Side-chain changes in a minibinder against a lamprey pleckstrin homology domain protein

The target was pleckstrin homology domain-containing family J member 1, from Petromyzontidae.

Target sequence: MRYNERELVSLAGQPCQRQARVQMRAWAAGKREGYKERNIKLVMNFLFYFRVDETEPVGALVLEECEVERNSLPNSNCFSLVYRGGTEQRYCFVCSSISECDEWMKLLARASYERMRRRAIGLREEIRQRTGKDPLEQYGISDESRFQLAQRKL

Starting binder sequence: MDPELARLKYEFAKAVYNHVKSGMRLARVAGIDDEDMIDLLEDMIELVRFARDILRRIIDYFDKAEMNRLIAEFSRYIEELERELERRRRRARQ

The two are predicted to dock like this:
Amino acid sequence: MRYNERELVSLAGQPCQRQARVQMRAWAAGKREGYKERNIKLVMNFLFYFRVDETEPVGALVLEECEVERNSLPNSNCFSLVYRGGTEQRYCFVCSSISECDEWMKLLARASYERMRRRAIGLREEIRQRTGKDPLEQYGISDESRFQLAQRKL
Amino acid sequence: MDPELARLKYEFAKAVYNHVKSGMRLARVAGIDDEDMIDLLEDMIELVRFARDILRRIIDYFDKAEMNRLIAEFSRYIEELERELERRRRRARQ
């Protein structure tokens, strides 16, 4: 998936919903990296990670088609982002406390565009069921495609 | 109006707004061309205007100061999208 790097760097500099210093580990294609200290920063549906004391991101995780999982057996202050399309990619994070892990998991689980889209569609349907009217139709907005991102190679 | 329905409409307006913001950020970082972006912006501006109108209709069911702050936030975002739409339209004409 190709991303506009300049847009990502600009986005990484915007006010965040949350940031924290964590231990972060990535693995993909059967290779596990060691934990590294990162400053992580949530901006809408992107999680940026930085080297300590740097303003240019090392990378960004697009919070789409991923699951947020708690690492239950060894430690409840750890969570993972898991991408299952094709070869599984996993990013593990060790937070400073159980409470911080809970807050991150809550925010990340609700951050994705797809979850926001599904929530909006679900509420539209609930209103339609209660009132007998599609709330979007009275404004001439009834096409389901208006709730979809213009599809590109993401 | 049923207060429960007003709350449902409130949540719907916020959900629409968040959906638009998240989708626009994805579209920008994906680097879609100006023609596709113009189409997307036109649709998304309509959606945010619609969401704002919902908030205006239900304002009396909630704290007015909070609702006015949210309506102002939606308005500022609509203006931001309109400026981007105009920039891309000018670029596409060249």

All structures described here were computed, and their consequences for binding are predictions that no experiment has checked.

The first mutant carried I32F, in a binder loop where Ile32 only grazed the target's Arg152. Predicted binding was essentially unchanged. The phenylalanine lay against target residues Lys153 and Leu154, but these form the very end of the chain, and covering such a potentially mobile segment may be worth little. The starting sequence remained the working design.

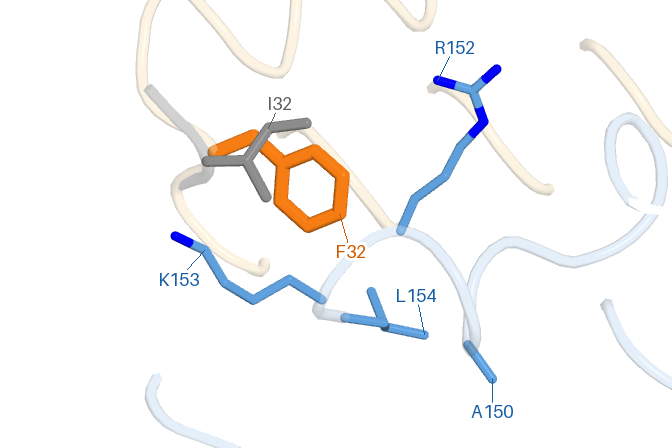
The I32F change near target residues Arg152, Lys153 and Leu154, with the old side chain in gray, the new one in orange and the target's residues in blue. Throughout, dashed lines are the polar contacts of just the one model drawn; some don't hold up in repeat predictions, and the text doesn't count them.

The change A65G removed a methyl group from the binder's third helix, where Ala65 had no consistent contact with the target. The modelled interface was about as good as before, and the change was set aside. Gly65 was equally uninvolved. Glycine generally destabilizes helices, but no such cost was evident here.

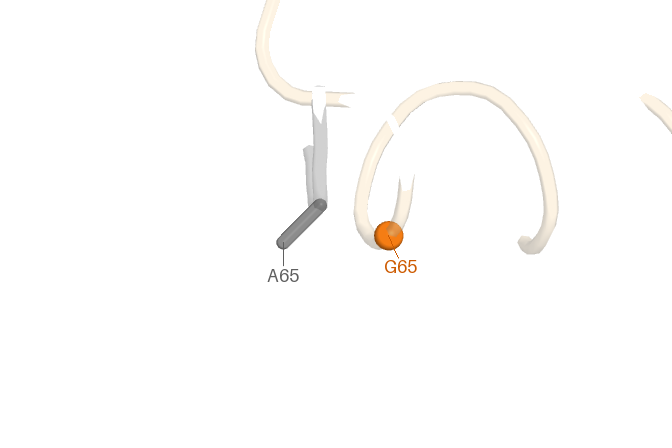
The A65G change, with no target residue near enough to be drawn.

Next, S22A was combined with L40F. Ser22, in the binder's first helix, had hydrogen-bonded to the target's Asn45 and touched Tyr113, while Leu40, in the second helix, rested on the target's Leu149. This mutant was predicted to bind about as tightly as the working design and was not kept. Ala22 met target residues Tyr113 and Met116, and Phe40 reached Arg152 as well as Leu149. The serine hydroxyl appeared dispensable, although a small loss at one site could have hidden a gain at the other.

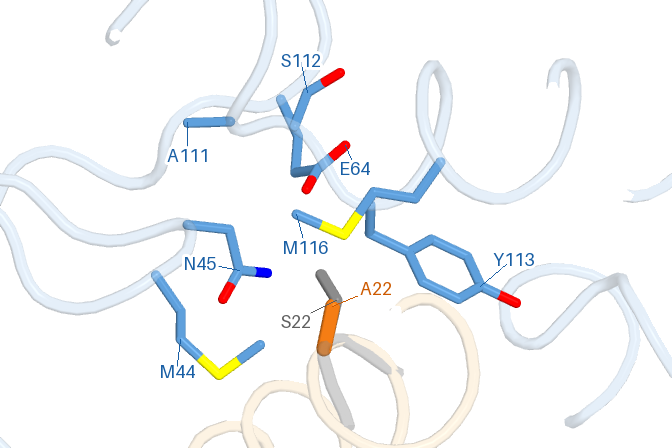
The S22A change, with target residues including Asn45, Tyr113 and Met116.

In H19I, isoleucine replaced a first-helix histidine that had hydrogen-bonded to the target's Tyr113 and nestled among Tyr113, Arg117 and Phe147. The mutant was predicted to bind far more weakly and was discarded. No reliable bound arrangement emerged, so its contacts could not be described. Isoleucine branches close to the backbone and has no flat face, and it was probably a poor substitute for a ring amid aromatic and arginine side chains.

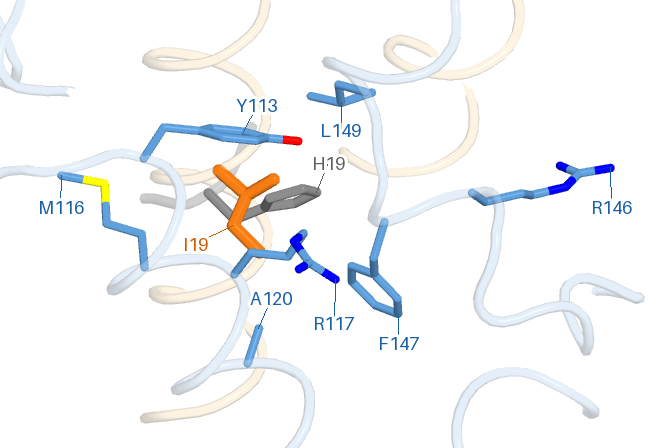
The H19I change, with target residues including Tyr113, Arg117 and Phe147.

Another mutant paired K21R with I54L. Lys21, in the binder's first helix, had leaned on Met44 in a target loop, and Ile54, in the second helix, had no persistent target partner. The modelled interface improved, and this mutant became the working design. Arg21 still touched the target's Met44, and Leu54 still had no partner. Elsewhere, the binder's His19 gained a hydrogen bond to the backbone of target Arg146, the binder's own Met44 met that arginine, and Ser22 lost its bond to target Asn45. Both new residues are good helix formers and might have subtly adjusted the binder, but the contacts offered no clear explanation, and neither change could be credited alone.

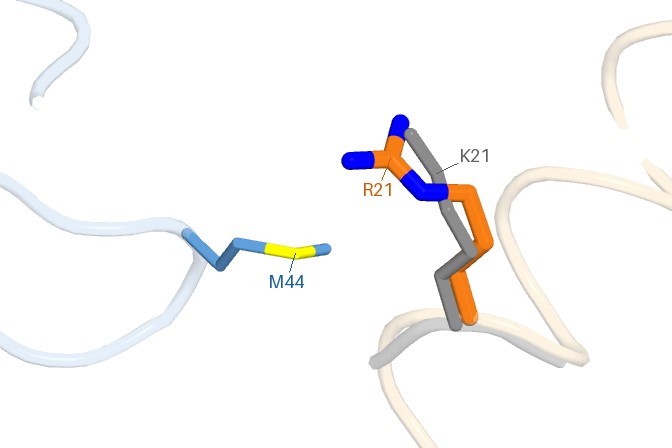
The K21R change beside the target's Met44.

The changes S22L and E46V were then made together. Binder Ser22 had been touching the target's Met44 and Tyr113, while Glu46, in the second helix, touched the target's Ile141 and formed a salt bridge with Arg146. The modelled interface deteriorated, and the pair was dropped. Leu22 extended its contacts to target Asn45 and Met116, and Val46 kept Ile141 but could not form the salt bridge. The bond from binder His19 to the Arg146 backbone also disappeared, as did a salt bridge from binder Asp43 to target Arg152. Lost charge pairing was a plausible cause, though crowding by the leucine could also have contributed.

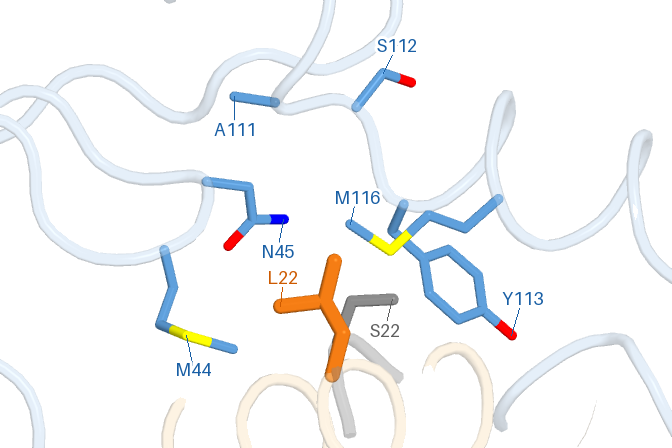
The S22L change, with target residues including Met44, Asn45, Tyr113 and Met116.

Two first-helix changes, L8D and V16F, came next. Binder Leu8 had lain against Glu126 and Ile127 on a target helix, and Val16 had only brushed the target's Ala120. Predicted binding was far weaker, with no trustworthy model of the complex, and neither change was retained. Aspartate would have put a negative charge beside a glutamate and a hydrophobic side chain, while phenylalanine might have been too bulky for the space near Ala120. Either could have been responsible.

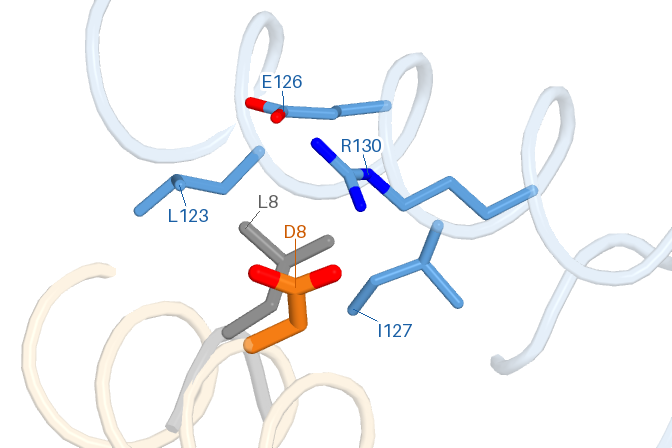
The L8D change laid onto the earlier design's pose, with target residues Leu123, Glu126, Ile127 and Arg130.

The single change R25I replaced a first-helix arginine that had touched the target's Leu11 and Met44 and hydrogen-bonded to Gln14. This mutant was predicted to bind more tightly and became the working design. Ile25 gave up the hydrogen bond but kept both nonpolar neighbors and added Phe46, on a target strand. The backbone of binder Ser22 also bonded to target Asn45. Leucine, methionine and phenylalanine make a hydrophobic patch, which a compact hydrocarbon side chain probably suited better than a long, charged one.

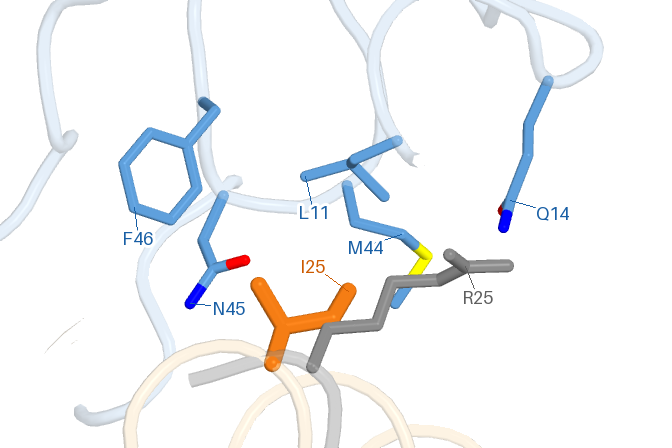
The R25I change, with target residues including Leu11, Gln14, Met44 and Phe46.

L40F was then examined alone, with binder Leu40 still resting on the target's Leu149. It made no appreciable difference to predicted binding, so leucine stayed. The ring again touched both Leu149 and Arg152 of the target, suggesting that extra contact near the chain's end added little.

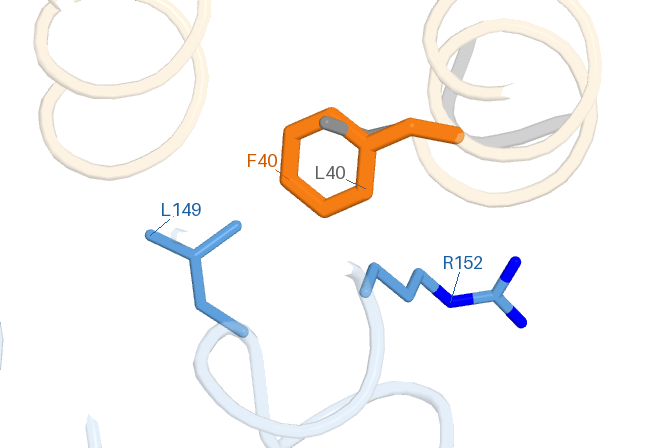
The L40F change beside target residues Leu149 and Arg152.

The following mutant combined D36A in the binder's second helix with F74Y in the third. Asp36 had made only glancing contact with the target's Lys153, and Phe74 had no regular target contact. The modelled interface neither improved nor deteriorated, and the working design stood. Neither new residue engaged the target consistently, although binder Asp53 gained a hydrogen bond to target Tyr139. Any attraction between Asp36 and the lysine was apparently minor.

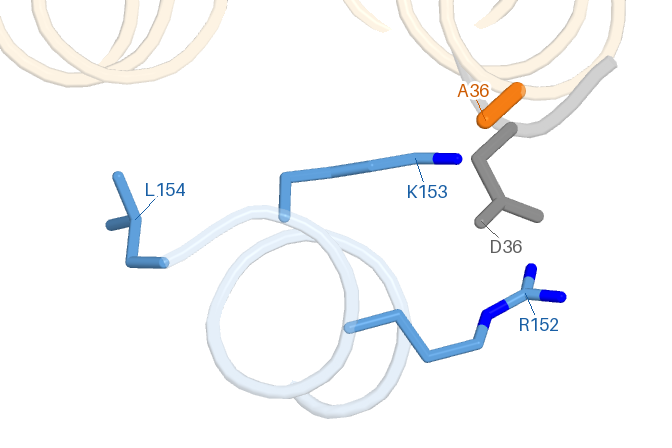
The D36A change near target residues Arg152, Lys153 and Leu154.

G23L and L47F enlarged a side chain in each of the binder's first two helices. Gly23 had scarcely reached the target's Tyr113 and Leu149, whereas Leu47 touched Leu136 and Ile141. The mutant was predicted to bind about as well as the working design and was not adopted. Leu23 now settled against Tyr113 and Leu149, and Phe47 added target Arg146 and Phe147 to the leucine's partners. Binder Ser22 lost its backbone bond to target Asn45. There was evidently room for the bulk, but small adjustments to accommodate it may have offset the added contact.

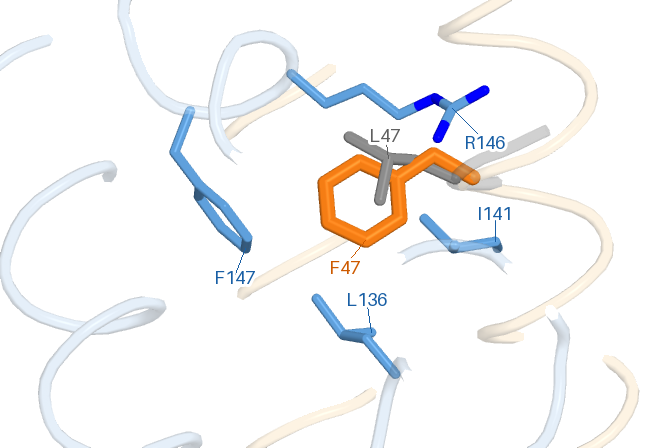
The L47F change, with target residues Leu136, Ile141, Arg146 and Phe147.

In L26R, arginine took the place of a first-helix leucine that sat against the target's Phe46, Glu64 and Tyr113. The mutant was predicted to bind more weakly and was rejected. Of these partners Arg26 retained only Tyr113, and it formed no salt bridge with Glu64. Binder residues Asp43, Met44 and Leu47 gained contact with target Phe147, while the Ser22 backbone bond to Asn45 was lost. The site probably depended on nonpolar packing between the aromatic rings, which a nearby acid did not make hospitable to a positive charge.

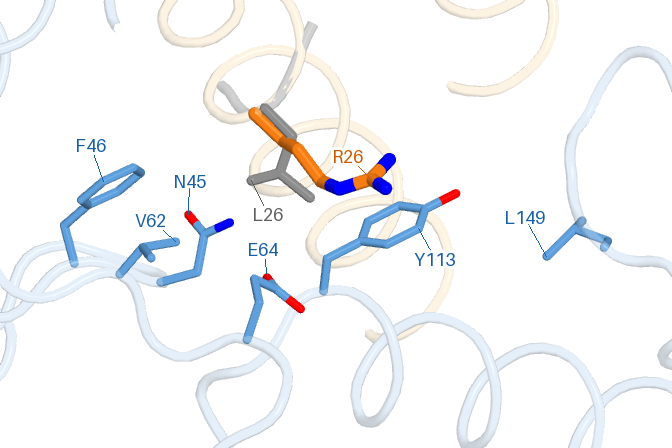
The L26R change, with target residues including Phe46, Glu64 and Tyr113.

H19F was introduced together with M44N. In the working design, binder His19 touched the target's Tyr113 and Arg117, and binder Met44, in the second helix, only skimmed the target's Arg146. The modelled interface improved, and both changes were carried forward. Phe19 contacted target Phe147 as well as Tyr113 and Arg117. Asn44 had no lasting target contact, but the neighboring Asp43 gained a backbone hydrogen bond with Arg146. Together with the isoleucine result, this suggested that position 19 needed a flat ring more than a hydrogen-bonding group, although the contribution of M44N was not separated.

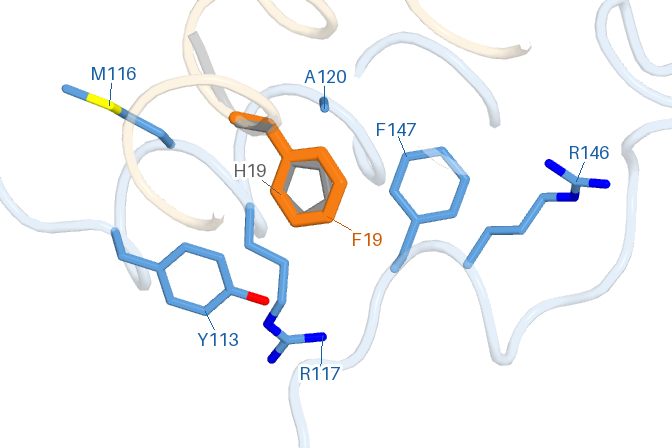
The H19F change, with target residues including Tyr113, Arg117 and Phe147.

F12L and S22A shortened two side chains in the binder's first helix. Phe12 had been surrounded by the target's Leu123, Arg124, Ile127, Pro135 and Leu136, and Ser22 touched Tyr113. Predicted binding stayed much the same, and the changes were not kept. Leu12 lost Leu136 but gained Ala120 and held the other target contacts. Ala22 still touched Tyr113 and bonded to target Asn45 through its backbone. The largely hydrophobic pocket around position 12 thus seemed to accept an aliphatic occupant as well as an aromatic one.

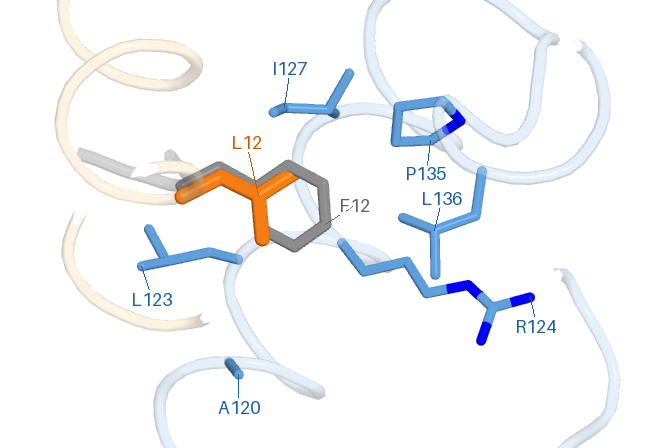
The F12L change, with target residues Ala120, Leu123, Arg124, Ile127, Pro135 and Leu136.

L40F was also made in the Phe19 background, where binder Leu40 continued to touch the target's Leu149. The mutant was predicted to bind about as tightly as before, and leucine was retained. This time the ring found no stable target contact, and the backbone bond between binder Asp43 and target Arg146 was among the interactions lost. Similar outcomes with and without contact suggested that position 40 was peripheral.

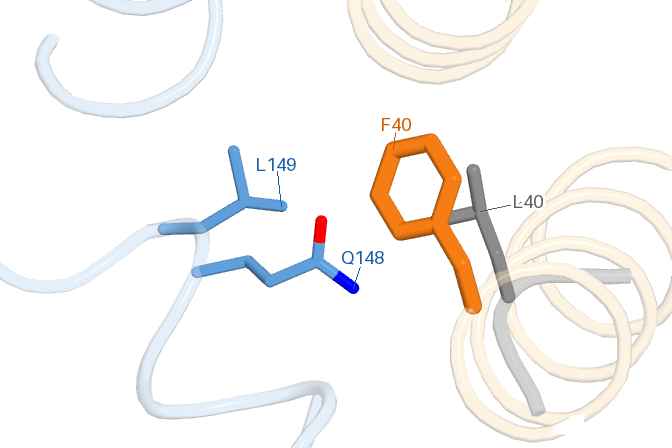
The L40F change near target residues Gln148 and Leu149.

The best design overall therefore carried H19F, K21R, R25I, M44N and I54L. It was predicted to bind far more tightly than the starting design, and its interface was modelled with confidence.

Final binder sequence: MDPELARLKYEFAKAVYNFVRSGMILARVAGIDDEDMIDLLEDNIELVRFARDLLRRIIDYFDKAEMNRLIAEFSRYIEELERELERRRRRARQ

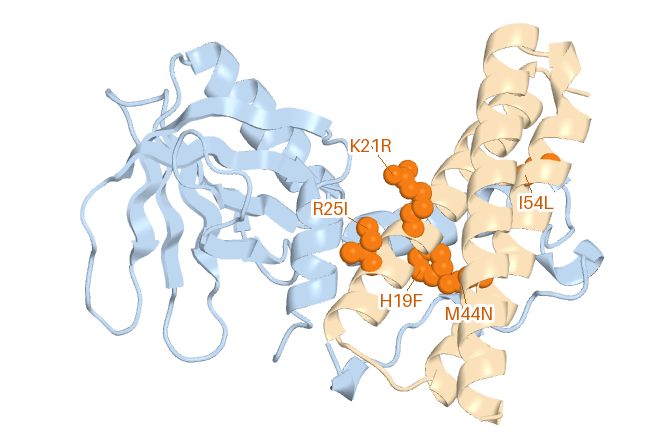
The whole final complex, with the target in pale blue, the binder in pale orange and the side chains that differ from the start as orange spheres.

For this target, the predictions favored a binder whose first helix presented a largely nonpolar face. They favored a flat ring at position 19 among the target's Tyr113, Arg117 and Phe147, isoleucine at 25 against Leu11, Met44 and Phe46, and leucine at 26 between Phe46 and Tyr113. Phenylalanine or leucine served at 12, and serine or alanine at 22. Arg21 and Leu54 were favored as a pair, and Asn44 only in company with Phe19.

The best model also retained the binder's Leu8 beside target Glu126, and its Phe50 against Pro135, Leu136, Tyr139 and Ile141. Binder acids paired with target arginines: Glu4 with Arg130, Glu11 with Arg119, and Asp43 and Glu46 with Arg146. None of these binder residues was tested by a single change. The predictions disfavored isoleucine at 19, arginine at 26, and the combinations of L8D with V16F and S22L with E46V, and they gave no reward for extra bulk near the end of the target's chain.